# Minibinder mutations against a bacterial cyclic nucleotide-binding domain-containing protein

Target sequence: MLLTSGKETYKAGDVIVKEDSHGAAVYVLSSGKVEISKMVQGKRIVLDILGPGEMFGEMSYLAPAPRSATATALEDTVLELLDKNFLDREFNQISSGFREIILNPVKKLRKANQRLLLSPRRSEERVRVKIRITFRTAHDFFRAYIGDLDSGGLFIKTTKSLPVDTVLDLEFNLPNTQKVIRTPGRVVWTRSQDMSTKKMPPGMGTEFVGMNPEDREVLKRYLSLLKSS

Starting minibinder sequence: MVEAKFRILNYELTLRYDPENRNAELTIKDPKTGKTNDFIYYRSGDRFKREVFSDDLELSPLVKSIARSLAYAFILAHAL

All structures and binding outcomes here are computed, not measured.

## Trial 1: F53W

Binder F53, on strand 5, rests against target F155, W189 and M200. If we introduce F53W, the prediction is tighter binding.

Tryptophan keeps the contacts with F155 and W189, and its larger ring probably fills this aromatic patch more fully. Nearby, binder D38 gains a salt bridge to target K199. The variant becomes the working design.

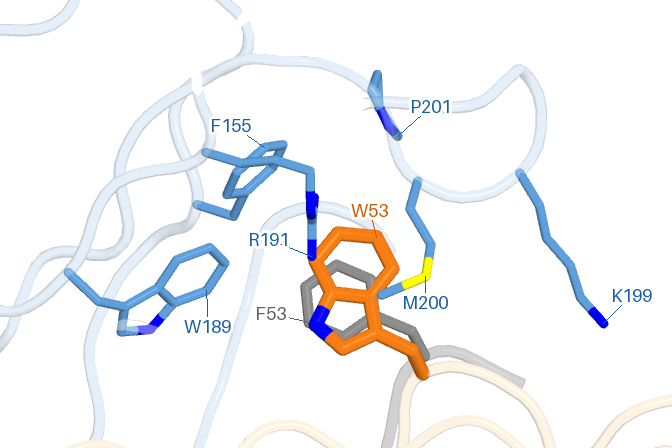
F53W, with the old side chain in gray, the new one in orange, and target residues including F155, W189 and M200 in blue. Dashes in these pictures mark polar contacts in a single prediction; only those that persist from model to model count as bonds in the text.

## Trial 2: L80K

Binder L80, the last residue, lies against target V40 and L118. L80K probably impairs binding severely.

Lysine only grazes target S119, and binder N21 loses hydrogen bonds to target T190 and S192. A charged side chain seems a poor substitute for leucine on this nonpolar surface. L80 stays.

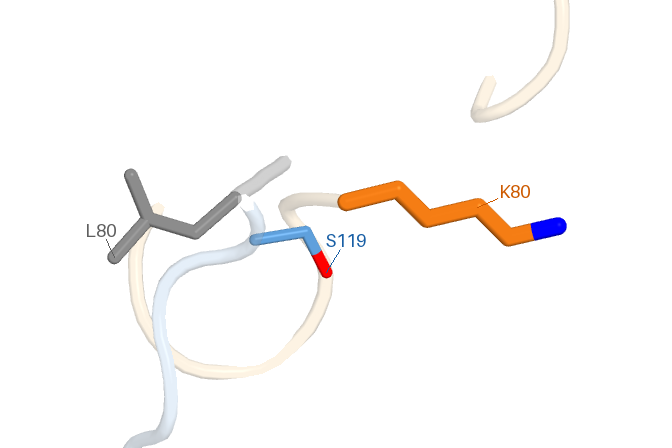
L80K near target S119, with the old binder laid onto the new pose.

## Trial 3: F6Y/Y41W

Binder F6, on strand 1, touches target P105, while binder Y41, on strand 4, just brushes target D48. Set against the working design, the F6Y/Y41W variant is predicted to bind tighter.

Y6 reaches target I101 as well as P105, and W41 forms a hydrogen bond to the backbone of target L47. Binder K49 and R50 also gain hydrogen bonds to the target backbone, although D38 loses its salt bridge. Either mutation could account for the gain, and both are carried forward.

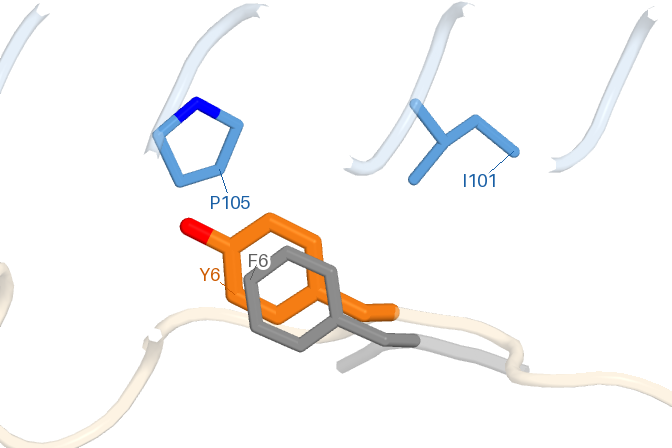
F6Y beside target I101 and P105.

## Trial 4: I40P/R43M

On binder strand 4, I40 contacts target W189, and R43 makes only glancing contact with target I45, L116 and L117. From what the model says, I40P/R43M likely diminishes binding a great deal.

P40 touches target M200 instead of W189, and M43 settles against I45. Binder E25 loses its salt bridge to target R191. Proline lacks a backbone NH and may distort the strand, but the removal of arginine could matter too. Neither mutation is kept.

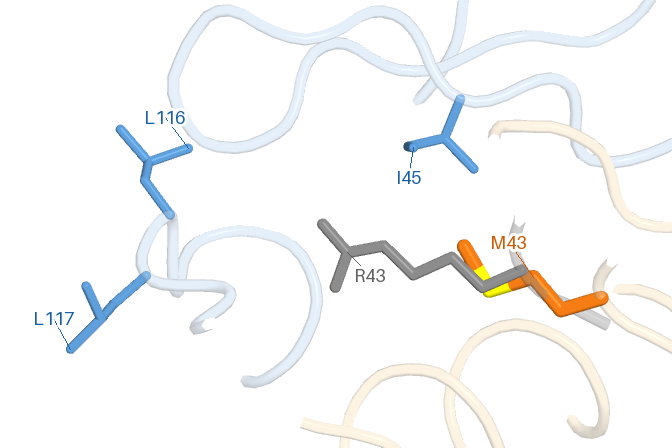
R43M with target I45, L116 and L117.

## Trial 5: I40M/F74M

Binder I40 sits against target W189, whereas F74, on the binder's helix, has no lasting contact with the target. Variant I40M/F74M behaves in the model as an improved binder.

M40 still meets W189, and M74 still makes no consistent contact. Binder W41 now hydrogen-bonds to target D48, and binder R47 gains a salt bridge to target D148. Flexible methionines may let the binder settle more comfortably, though their effects cannot be separated. Both join the working design.

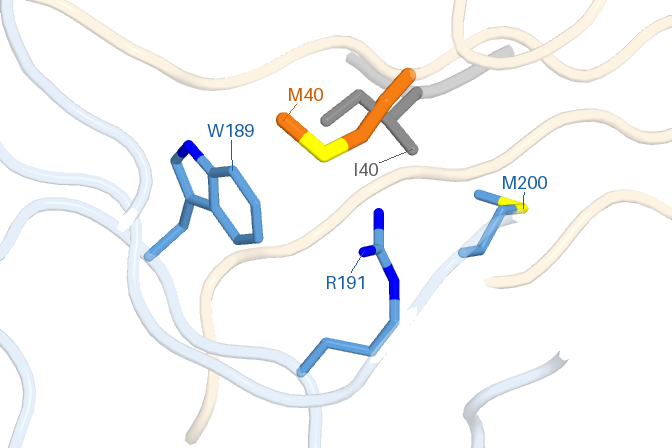
I40M near target W189, R191 and M200.

## Trial 6: R43M

In the current working design, binder R43 only skims target L118, S119 and V188. If we introduce R43M alone, we can expect much looser binding.

M43 makes little more than passing contact with V188. The binder loses the W41 hydrogen bond to target D48, along with salt bridges from D46 to target K43 and from R47 to target D148. Arginine's own contacts do not explain so large a drop, so it may support its neighbors indirectly. This mutation could also account for much of the loss in trial 4. R43 stays.

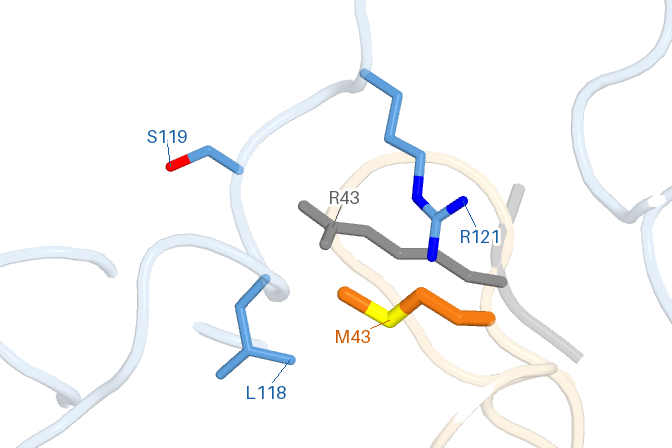
R43M near target L118, S119 and R121.

## Trial 7: E25N/L76A

Binder E25, on strand 3, forms a salt bridge with target R191 and touches M200. Binder L76, on the helix, leans on target K38 and L47. E25N/L76A probably weakens binding sharply.

The shorter, neutral N25 has no stable partner, and A76 reaches only K38. Binder D46 also loses its contacts with target K43 and V46. The missing charge pair and the reduced nonpolar packing are both plausible causes. The pair is discarded.

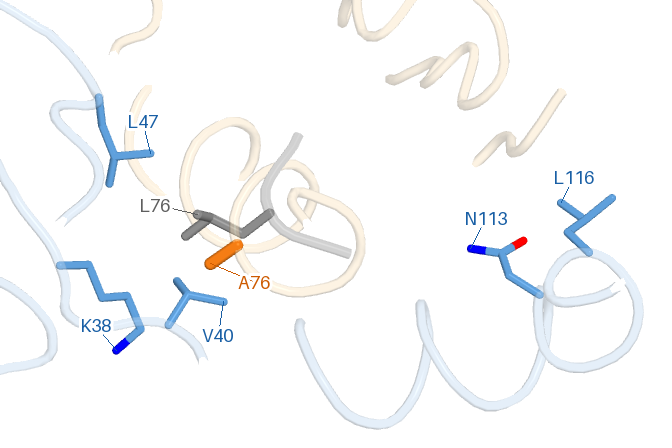
L76A among target K38, V40, L47 and L116.

## Trial 8: L9G

Binder L9, in a loop, contacts target I94. Compared with the working design, the L9G variant is predicted to bind about the same.

Glycine is left with only a faint contact to I94, which suggests that the leucine contributes little to the interface. The working design keeps L9.

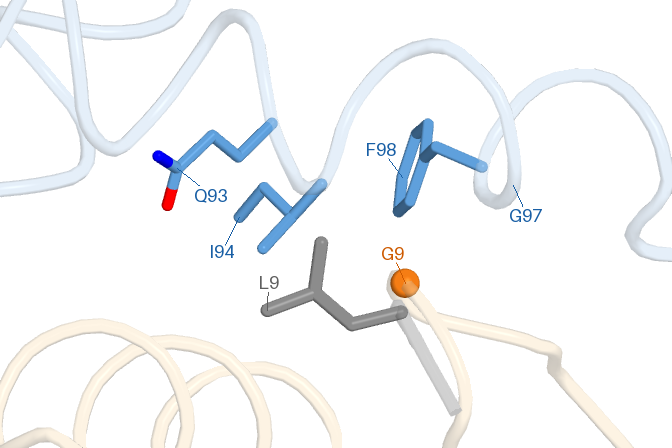
L9G near target Q93, I94 and F98.

## Trial 9: N21D/E51Q

Binder N21, in a loop, lies against target T190 and hydrogen-bonds to it, including backbone to backbone. Binder E51, on strand 5, touches target I146 and hydrogen-bonds to the backbone of G147. From what the model says, N21D/E51Q likely has little or no effect on binding.

D21 preserves the T190 contacts, while Q51 keeps I146 but loses the G147 bond. Both replacements resemble the originals in shape and remain polar, which may be why the pair is tolerated. Neither is adopted.

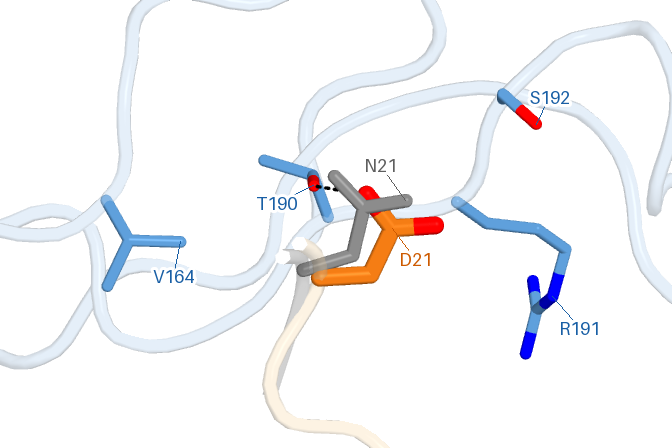
N21D with target V164, T190, R191 and S192.

## Trial 10: D38F

Binder D38, on strand 4, rests against target M200. Variant D38F is modelled as a compromised binder.

The ring gives up M200 and scarcely reaches target M195. Binder M1 loses M195, and binder N21 loses its hydrogen bonds to target T190. A bulky aromatic group may shift this edge of the interface, where a small acid suits the nearby target K199. D38 stays.

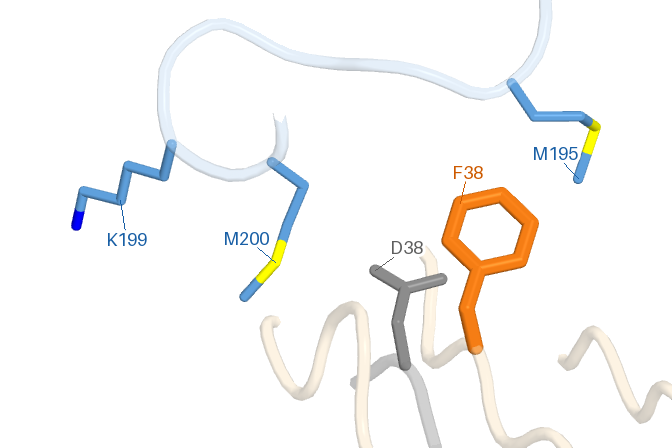
D38F near target M195, K199 and M200.

## Trial 11: M1W/R50Y

Binder M1 touches target M195. Binder R50, on strand 5, forms salt bridges with target D48 and E54 and a hydrogen bond to the backbone of I49. If we introduce M1W/R50Y, the model predicts far looser binding.

W1 still touches M195, but Y50 finds no steady partner, and binder W41 loses its bond to D48. Removing a positive charge from this acidic patch is the likelier cause, although the trial does not isolate it. Both mutations are dropped.

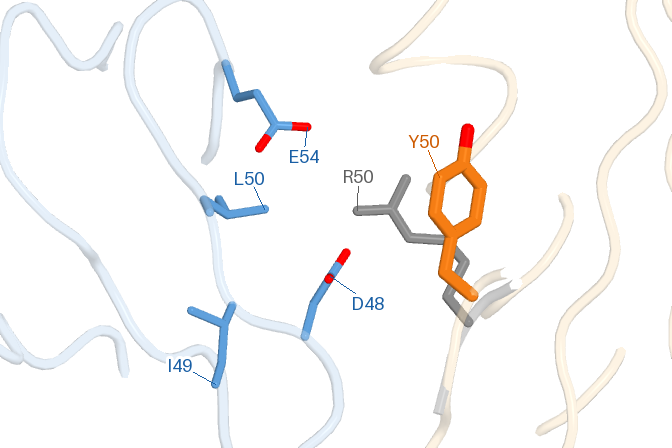
R50Y with target D48, I49, L50 and E54.

## Trial 12: S65Q

Binder S65, on the helix, fits against target M55 and E58, hydrogen-bonding to E58 and to the backbone of M55. S65Q probably impairs binding.

Glutamine touches the same residues but makes neither hydrogen bond, and the distant binder N21 loses its bonds to target T190. The site appears to suit a short hydroxyl side chain, with glutamine too long to place its polar end usefully. S65 stays.

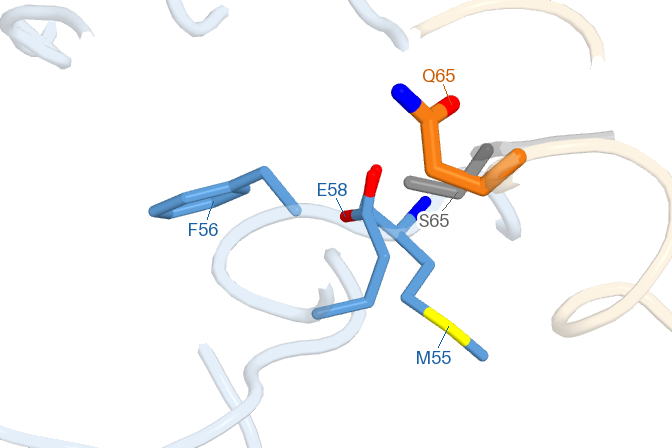
S65Q beside target M55, F56 and E58.

## Trial 13: D38G/D46V

Binder D38 contacts target M200. Binder D46, in the loop before strand 5, forms a salt bridge with target K43 and pairs its backbone with that of target V46. Relative to the working design, the D38G/D46V variant is predicted to bind far more weakly.

G38 makes no lasting contact, and binder E25 loses target R191 and M200. The binder's new valine keeps the backbone pairing and touches target I45, but cannot replace the salt bridge. The lost charge pairs may explain the drop, and glycine may also loosen the strand. Neither mutation is carried forward.

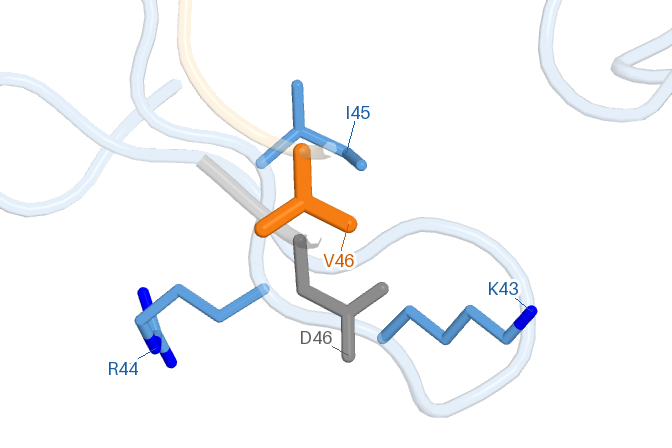
D46V with target K43, R44 and I45.

## Trial 14: N21L

Binder N21 holds target T190 through packing and hydrogen bonds. From what the model says, N21L likely diminishes binding.

Leucine contacts target V164 instead, and the T190 bonds disappear. Neighboring binder R22 loses V164 and its salt bridge to target D165. Since aspartate preserves the T190 bonds in trial 9, this position seems to need a small polar side chain more than a particular charge. N21 stays.

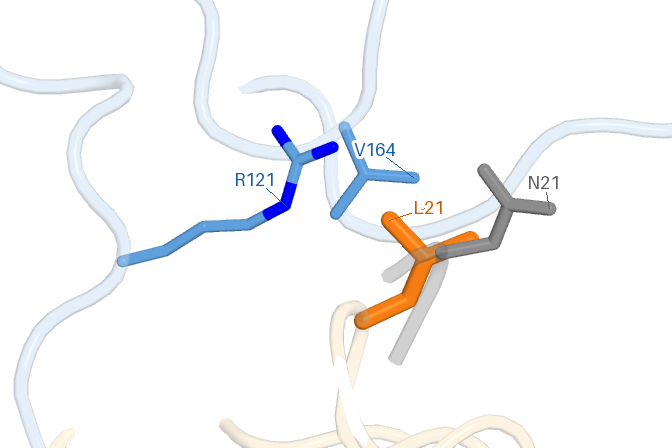
N21L near target R121 and V164, with the old binder laid onto the new pose.

## Trial 15: E51I/L62K

Binder E51 contacts target I146 and the backbone of G147, while binder L62, on the helix, lies against target M55 and E58. Variant E51I/L62K comes out of the model as a compromised binder.

I51 moves to target W189. K62 leaves M55 and E58, gaining a salt bridge with target E90, a hydrogen bond to Q93 and contact with F91. Elsewhere, binder R47 loses target D148 and binder W53 loses target P201. The new polar contacts apparently do not repay the lost packing, though either mutation could be responsible. The working design is unchanged.

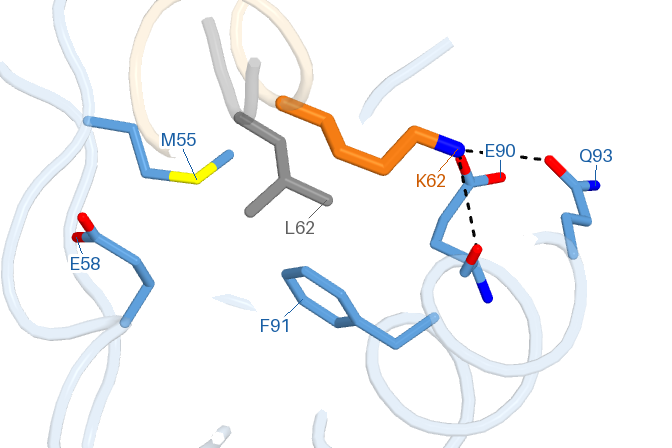
L62K with target M55, E58, E90, F91 and Q93.

## Trial 16: R16Y/R50E

Binder R16, on strand 2, is only marginally in contact with target M195, whereas binder R50 bridges target D48 and E54. If we introduce R16Y/R50E, the expected result is much looser binding.

The model cannot place this variant reliably, so its contacts are unknown. Glutamate would plausibly repel D48 and E54, in keeping with the loss in trial 11, but R50 is never mutated alone. Neither mutation is kept.

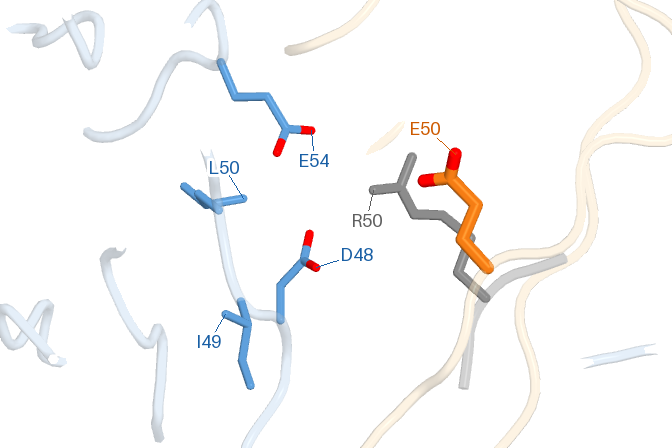
R50E with target D48, I49, L50 and E54.

## The final design

The best design is the one from trial 5, carrying F6Y/I40M/Y41W/F53W/F74M. It is predicted to bind far better than the starting design, and its interface is modelled with confidence.

Final sequence: MVEAKYRILNYELTLRYDPENRNAELTIKDPKTGKTNDFMWYRSGDRFKREVWSDDLELSPLVKSIARSLAYAMILAHAL

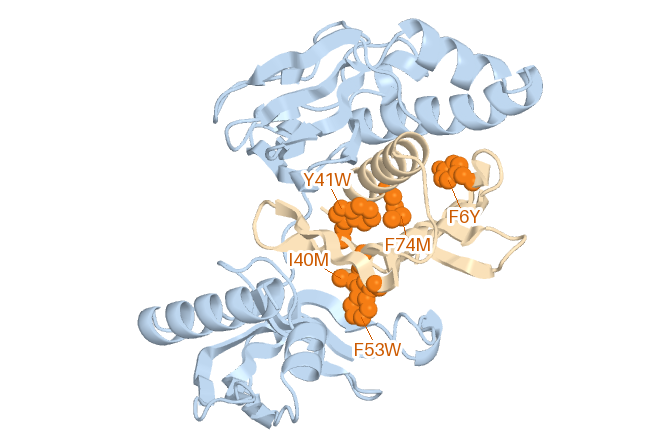
The whole final complex, with the target in pale blue, the binder in pale orange, and side chains that differ from the start as orange spheres.

## What this target wants from a binder

The predictions favor large nonpolar side chains around target W189. Tryptophan at binder position 53, the only gain traced to a single mutation, ends up against target F155, W189, R191, M200 and P201. Binder M40 and Y42 also contact W189. Y6, W41 and M74 belong to favorable pairs, so their individual value is uncertain.

The modelled interface also rests on backbone pairing of binder D46 and F48 with target V46, and on matched charges. These include binder R50 with target D48 and E54, binder D46 with target K43, and binder E25 with target R191, although each was mutated only alongside another position.

Small polar residues are favored at binder positions 21, 38 and 65, and arginine at 43 despite its sparse contacts. Leucine is preferred at 80, and possibly at 62 and 76, while position 9 appears tolerant.

The predictions argue against lysine at 80, methionine at 43, leucine at 21, phenylalanine at 38 and glutamine at 65. On the evidence of paired mutations, they also discourage proline or glycine in strand 4 and any loss of the positive charge at 50.